Engineer: The target is a Uma2 family endonuclease from Hymenobacter sp. BRD67, possibly just one domain of it. The site combines an exposed strand with neighbouring helices and loops.

Target sequence: MGKRYNSLSLAPTTAIEILSPTQALDLLITKIREFYFPAGVQSAWLIAPAVKSVYLFLPGQPAKVYGSGTLHDPITQFDVSLEALFK

Starting minibinder, 93 residues: MEAEEVFLNLLKLLLKKKIKPDIFIRITAEDGGRKIIFLIRASPDRVKIKFIIKNDKEFIPEIKKILKERKIEPPKEEEEGNFLTVEFEFKKK

A model of the two together, with the target as the first chain:
């Protein structure tokens, strides 16, 4: 029973991906839902600088899209102002 | 707006936050052959921070500036091939 069996805990609690122009948003969404969440990630953010938007993902829920205001991640308890993020 | 600029802004914002114990956050920015990964893990009494930087060494001074502004001591640096790993650990206040 080894405990080092943190394989489920090797995933981050929260994974944040900053999208570049060469990356496809739909591929990153698929990675989050089909790989990150099954591996134990509890929240994920996709930050899209080109459109100054952030997508917050929680398992089993539709993405919450922020184009302004403040993102709140209930897993980390972080509040992040989009104005500060994209200044 | 460049992914690196957003990465720096996010780093500044996160380093001001109180990170709860047992929270492990990974931030990834990748553009072509350049890649930056930031890892932060909190325990009840310590915080460990690690950067893994591929083909973007000129970005390191900007990261160090942010850490210095937060009075975080200079990190250990290990270079191997196209990667530079920067790692440090500090006690929670």
């Amino acid at each position: 029973m080894g405990k080092r069996y943190n394989s489920l805990s090797l995933a981050p609690t929260t994974a944040i991906e900053i999208l570049s122009p060469t990356q496809a948003l739909d591929l990153l969404i698929t990675k989050i839902r089909e790989f990150y969440f099954p591996a134990g990630v509890q929240s994920a953010w996709l930050i899209a600088p080109a459109v100054k938007s952030v997508y917050l993902f929680l398992p089993g829920q539709p993405a919450k899209v922020y184009g302004s205001g403040t993102l709140h991640d209930p897993i980390t308890q972080f509040d992040v102002s989009l104005e500060a993020l994209f200044k | 707006m460049e992914a690196e600029e957003v990465f720096l802004n996010l780093l500044k914002l996160l380093l001001k936050k109180k990170i709860k114990p047992d929270i492990f956050i990974r931030i990834t920015a990748e553009d072509g052959g350049r890649k930056i990964i930031f890892l932060i893990r909190a325990s009840p009494d310590r915080v460990k921070i690690k950067f893994i930087i591929k083909n973007d060494k000129e970005f390191i001074p900007e990261i160090k500036k942010i850490l210095k502004e937060r009075k975080i001591e200079p990190p250990k640096e290990e270079e191997e091939g196209n990667f530079l790993t920067v790692e440090f650990e500090f006690k929670k206040k």

How do they fit together?

Analyst: None of these binders has been made or tested, so structures and binding effects alike are predictions. The binder's first strand pairs with the target's backbone from T13 to I18. Its first helix and the following loop cover a hydrophobic surface that includes target I16, I18, F78 and L85. Each step modifies the parent, meaning the best design so far.

Engineer: What's the verdict on K20→L?

Analyst: Unfavourable, with weaker predicted binding, so the parent stays. In this binder loop, lysine and leucine both lie against target Q77. Since that contact survives, the cost may come from losing a charged, polar side chain.

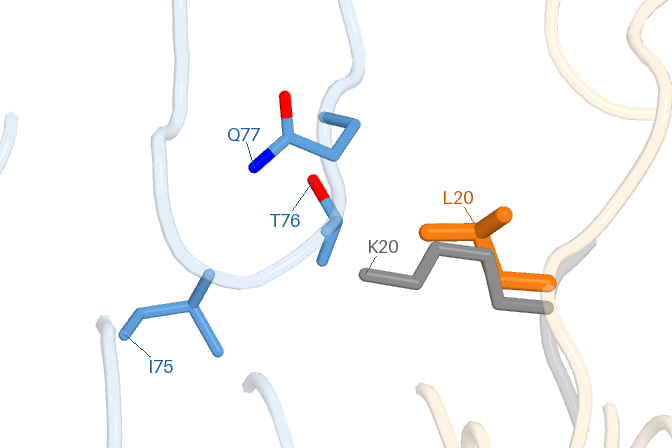
Binder K20→L beside target I75, T76 and Q77, with the old side chain gray, the new one orange and target residues blue. Each close-up shows one of several predicted models, with close polar atoms joined by dashes; a bond that most other predictions lack is treated as absent in the text.

Engineer: Could I25→A boost the binder's affinity?

Analyst: No, it is predicted to reduce binding sharply. Isoleucine on the binder's first strand rests against target F78, whereas alanine only grazes target P12 and T14. Binder K17 also loses its packing with F78, though binder I23 gains target T76. The smaller side chain probably leaves a hydrophobic gap.

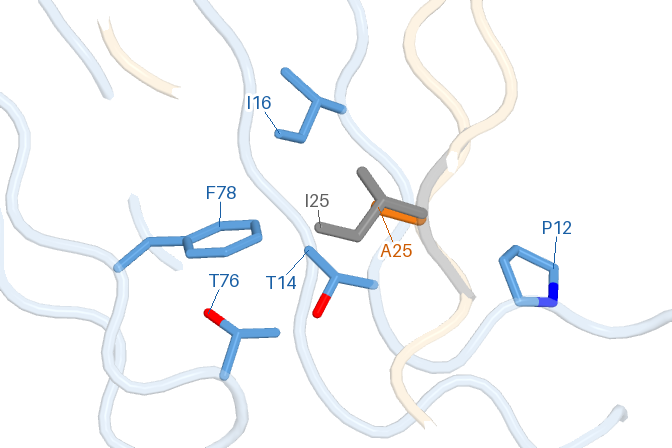
Binder I25→A with target P12, T14, I16, T76 and F78.

Engineer: Does D31→G leave binding unchanged?

Analyst: Yes, essentially unchanged in the prediction, and neutral substitutions aren't carried forward. Aspartate at the end of the binder's first strand contacts target S20, which glycine hardly reaches. That side-chain contact appears dispensable.

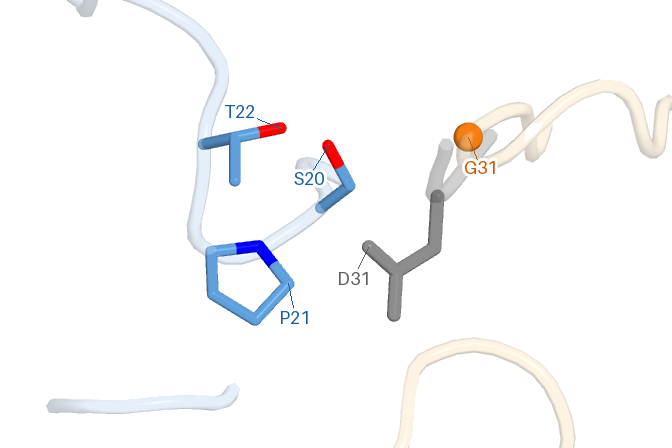
Binder D31→G near target S20, P21 and T22.

Engineer: What's the verdict on A3→Y?

Analyst: Neutral, with predicted binding about the same. Alanine in the binder's first helix skims target I18, L19 and P49, while tyrosine settles against target S20 and P21. Covering that loop brings no evident benefit.

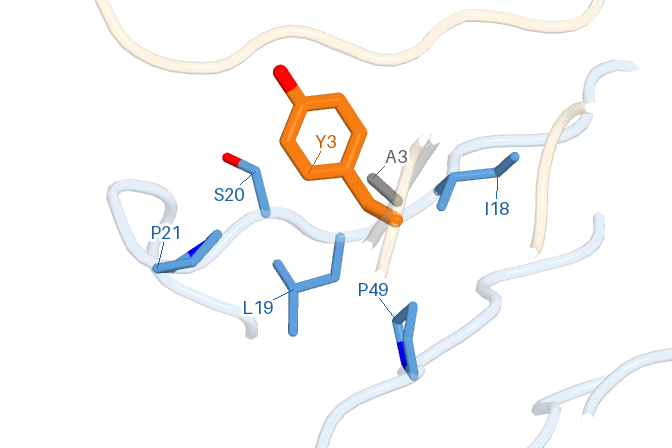
Binder A3→Y with target I18, L19, S20, P21 and P49.

Engineer: Could F24→V strengthen binding?

Analyst: No, binding is expected to stay level. This first-strand position loses target A11 but keeps P12 and its backbone hydrogen bonds with T13 and T14. Binder I23 also picks up target T13 and T76. The strand pairing seems to matter more than the aromatic ring.

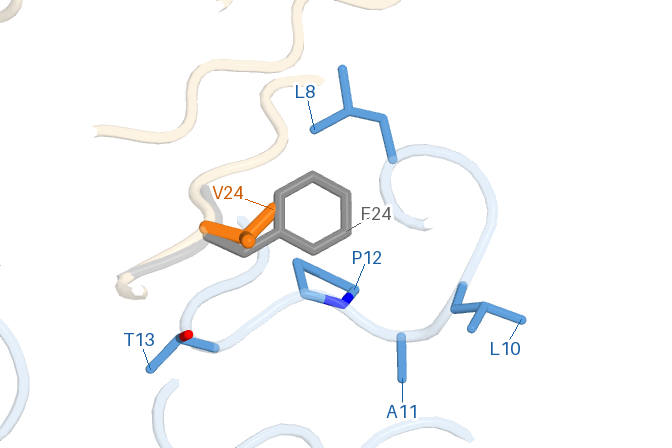
Binder F24→V beside target L10, A11, P12 and T13.

Engineer: Do L39→E and K93→Q together leave binding unchanged?

Analyst: Yes, computed binding is much the same. Neither original residue has a stable target contact. The glutamate, on the binder's second strand, just brushes target L8, and the terminal glutamine stays uninvolved. Binder F24 and R26 gain contacts with target L10, to no clear advantage.

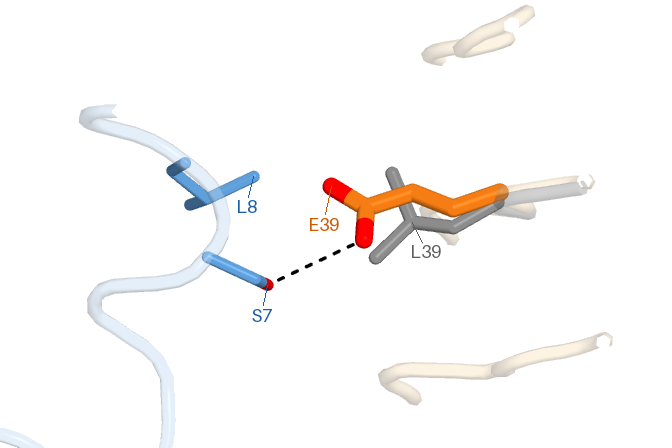
Binder L39→E near target S7 and L8.

Engineer: What's the verdict on K20→R?

Analyst: Neutral. Predicted binding holds. Arginine trades lysine's packing against target Q77 for a hydrogen bond to the backbone of target I75. Given leucine's result, this loop position seems to prefer a long, positively charged side chain.

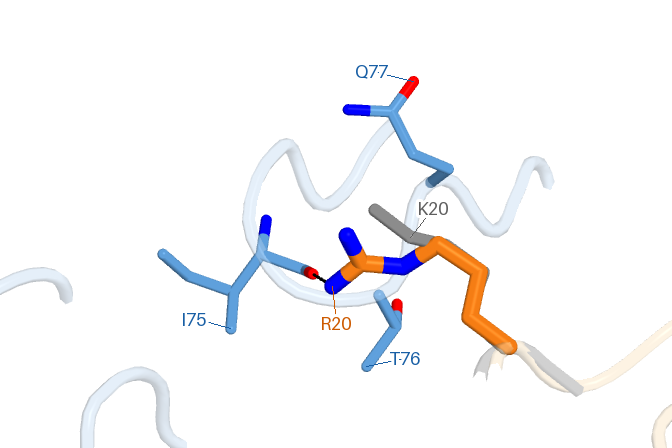
Binder K20→R with target I75, T76 and Q77.

Engineer: Could K17→R boost affinity?

Analyst: No, modelled affinity stays level. Lysine in this binder loop already lies on target F78 and hydrogen-bonds to the D79 backbone. Arginine keeps both and adds a bond to the target's Q77 backbone, which may merely replace one with water.

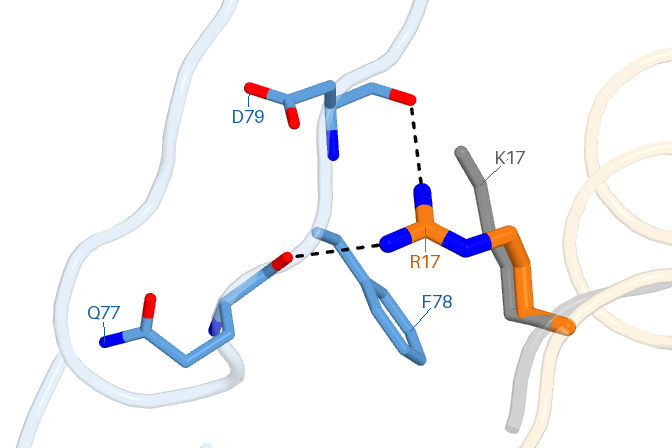
Binder K17→R beside target Q77, F78 and D79.

Engineer: Does F24→M leave binding unchanged?

Analyst: Yes, the prediction is about level. Like valine, methionine gives up target A11 while preserving the P12 contact and backbone pairing, and binder I23 gains target T13. This strand position evidently accepts several hydrophobic shapes.

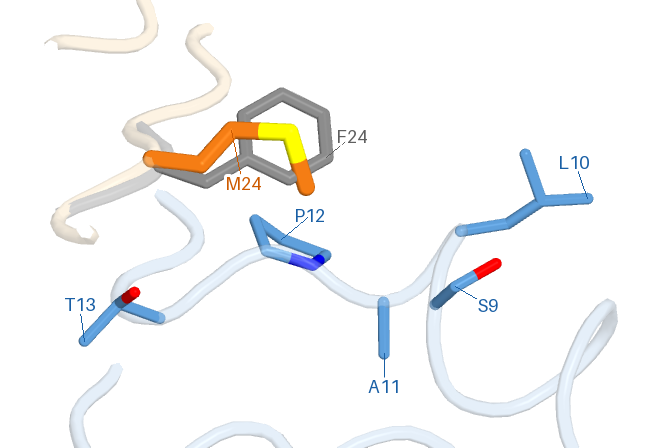
Binder F24→M alongside target S9 through T13.

Engineer: What's the verdict on I19→V with G32→L?

Analyst: Very unfavourable, with far weaker predicted binding. Both sit in binder loops. Valine loses isoleucine's contact with target F78, while leucine leans on target T22, which glycine only grazes. Binder I25 gains target I16. Uncovering F78 or losing glycine's flexibility could be responsible, but the step doesn't separate them.

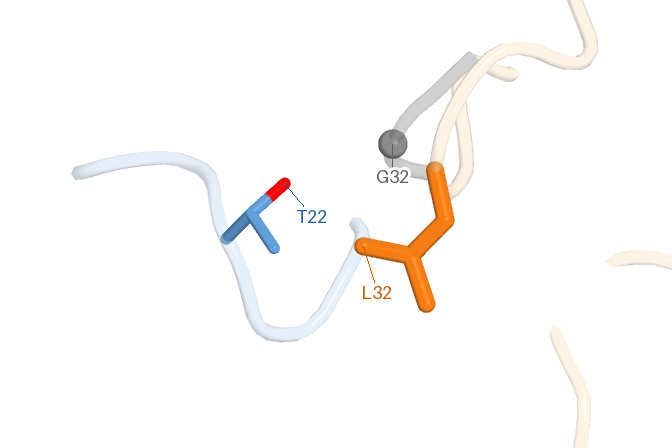
Binder G32→L beside target T22.

Engineer: Could A3→M with F59→L boost binding?

Analyst: Yes, binding is predicted to improve, and this becomes the parent. Methionine lightly touches target I18 and S20, where alanine skims I18, L19 and P49. Position 59, in the binder's second helix, has no lasting target contact either way. Binder I25 gains packing against target I16, but these contacts don't clearly explain the improvement, and neither substitution can be credited alone.

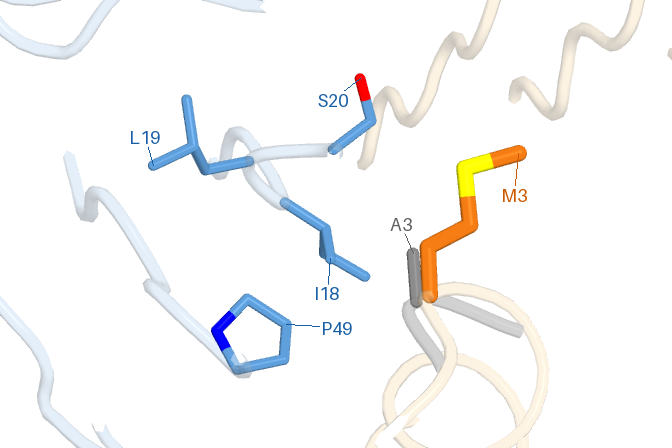
Binder A3→M with target I18, L19, S20 and P49.

Engineer: Does R41→K leave binding unchanged?

Analyst: Yes, predicted binding roughly matches the new parent's. Arginine on the binder's second strand only brushes target S7, and lysine makes no consistent contact. The charge is retained, and there seems little to lose.

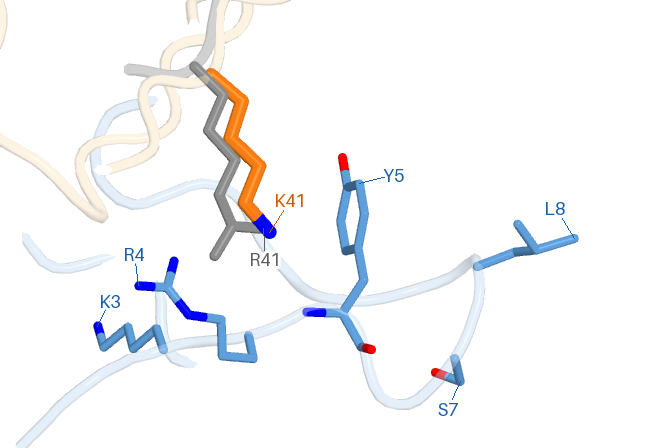
Binder R41→K with target K3, R4, Y5, S7 and L8.

Engineer: What's the verdict on L10→S with I23→V?

Analyst: Neutral, with little change in computed binding. In the binder's first helix, leucine's packing against target I16 and L85 gives way to serine's faint contacts with I18, I47 and L85. On the first strand, valine still skims target T13 and T76 but loses I75. Binder V6 gains target I47, which might partly compensate.

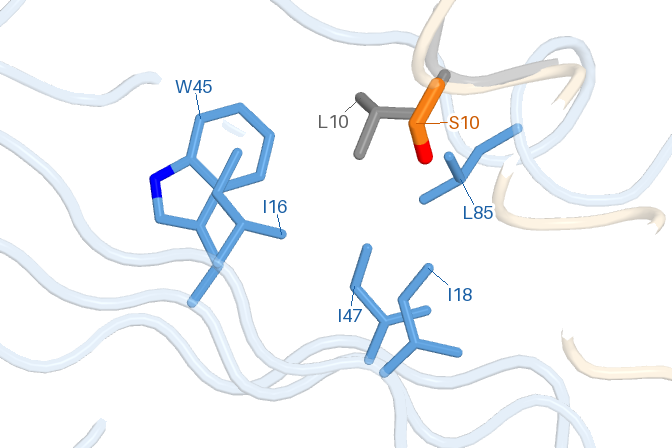
Binder L10→S among target I16, I18, W45, I47 and L85.

Engineer: Could K17→L with A29→P raise affinity?

Analyst: No, predicted binding falls steeply, and the variant can't be placed reliably on the target. In the parent, binder K17 engages target F78 and D79, and binder A29 rests on target I18. Leucine cannot form lysine's side-chain hydrogen bond, and proline may distort the pairing strand. Either could contribute.

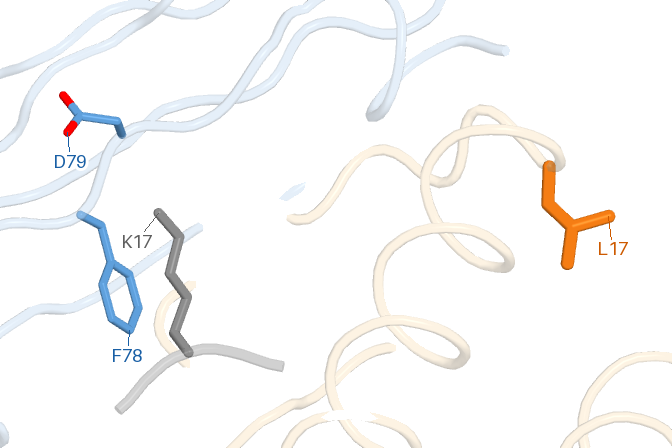
Binder K17→L near target F78 and D79, with the variant laid onto the parent's pose.

Engineer: Does D31→M leave binding unchanged?

Analyst: No, modelled binding goes down a long way. In this parent, aspartate contacts target S20 and hydrogen-bonds to T22, and methionine holds neither. Binder M3 gains packing along target I18 to S20, but binder V6 loses I18, and the hydrogen bonds from binder K17 to target D79 and binder E30 to target S20 disappear. Since glycine is tolerated in the earlier parent, hydrophobic bulk probably unsettles this polar end of the interface.

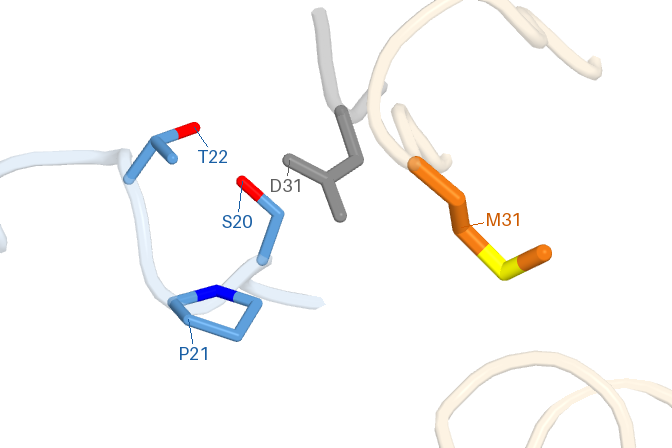
Binder D31→M near target S20, P21 and T22.

Engineer: What's the verdict on K48→Y?

Analyst: Favourable: predicted binding improves, so it joins A3→M and F59→L in the parent. Lysine on the binder's third strand has no stable target contact, while tyrosine just reaches target S7. So light a touch hardly explains the gain, though tyrosine suits strands and may steady the binder's sheet.

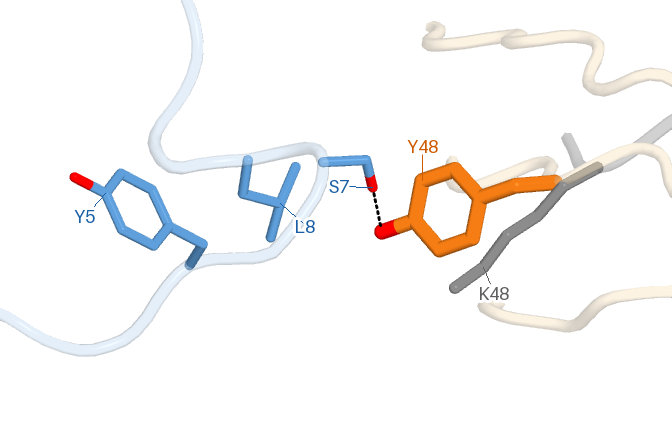
Binder K48→Y with target Y5, S7 and L8.

Engineer: Could L10→K boost binding?

Analyst: No, it is expected to weaken binding greatly. Lysine keeps this helix position's contact with target L85 but exchanges I16 for W45. Serine is tolerated here alongside I23→V, so losing leucine seems an insufficient explanation. Burying a charge among hydrophobic residues is the likelier cost.

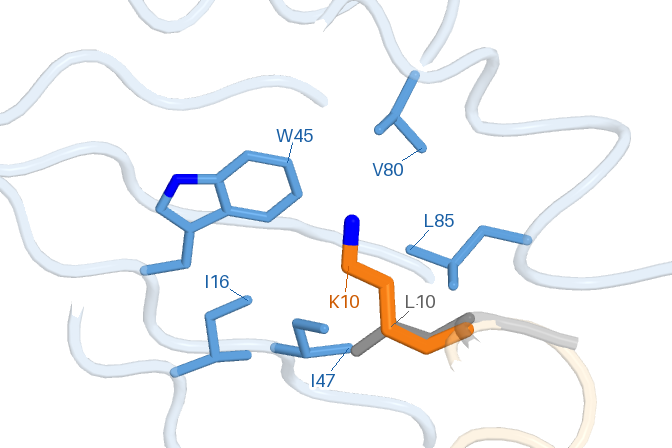
Binder L10→K among target I16, W45, I47, V80 and L85.

Engineer: Does L13→I leave binding unchanged?

Analyst: Yes, about unchanged in the prediction, so the parent stays. Isoleucine in the binder's first helix keeps leucine's contacts with target A84 and L85 and adds V80. Similar size and hydrophobicity probably make them interchangeable here.

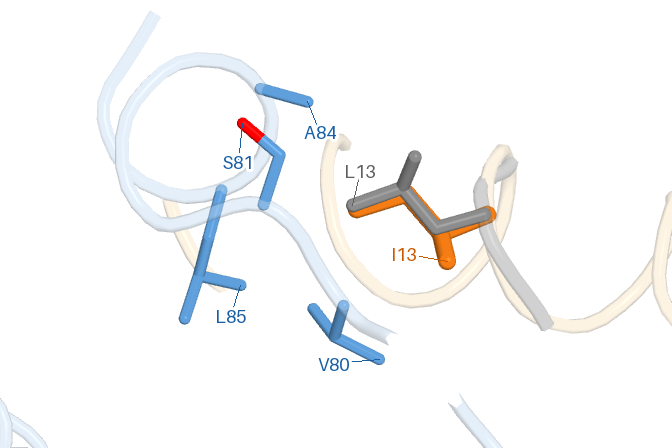
Binder L13→I beside target V80, S81, A84 and L85.

Engineer: Which design comes out best overall?

Analyst: The one carrying A3→M, F59→L and K48→Y. It is predicted to bind better than the start, with a confidently modelled interface.

Final sequence: MEMEEVFLNLLKLLLKKKIKPDIFIRITAEDGGRKIIFLIRASPDRVYIKFIIKNDKELIPEIKKILKERKIEPPKEEEEGNFLTVEFEFKKK

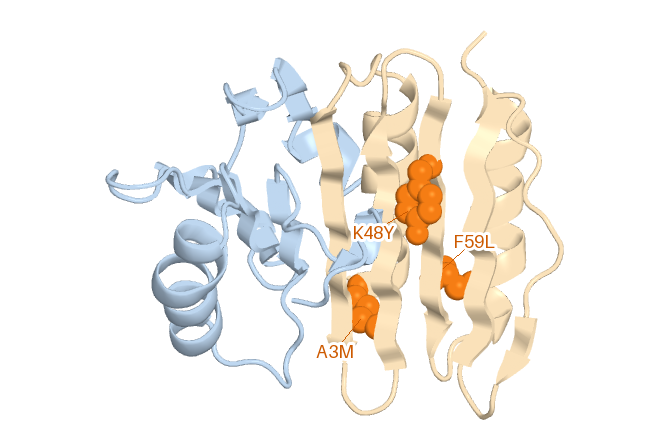
The whole final complex, with the target pale blue, the binder pale orange and side chains that differ from the start as orange spheres.

Engineer: What does this target want from a binder?

Analyst: The predictions favour a binder strand, from F24 to E30, that hydrogen-bonds through its backbone along target T13 to S20. Beside it, they favour hydrophobic cover for target I16, I18, F78 and L85, supplied by binder V6, F7, L10, L13, L14, I19, I25 and I27. Binder position 25 appears to need bulk, while 24 and 13 accept other hydrophobic shapes. Lysine or arginine suits binder positions 17 and 20, and aspartate or glycine suits 31. Tyrosine at 48 is favoured, as is methionine at 3 together with leucine at 59.

In the binder, the predictions argue against alanine at 25, lysine at 10, methionine at 31 and leucine at 20. They also disfavour I19→V with G32→L, and K17→L with A29→P, though those are judged only as pairs.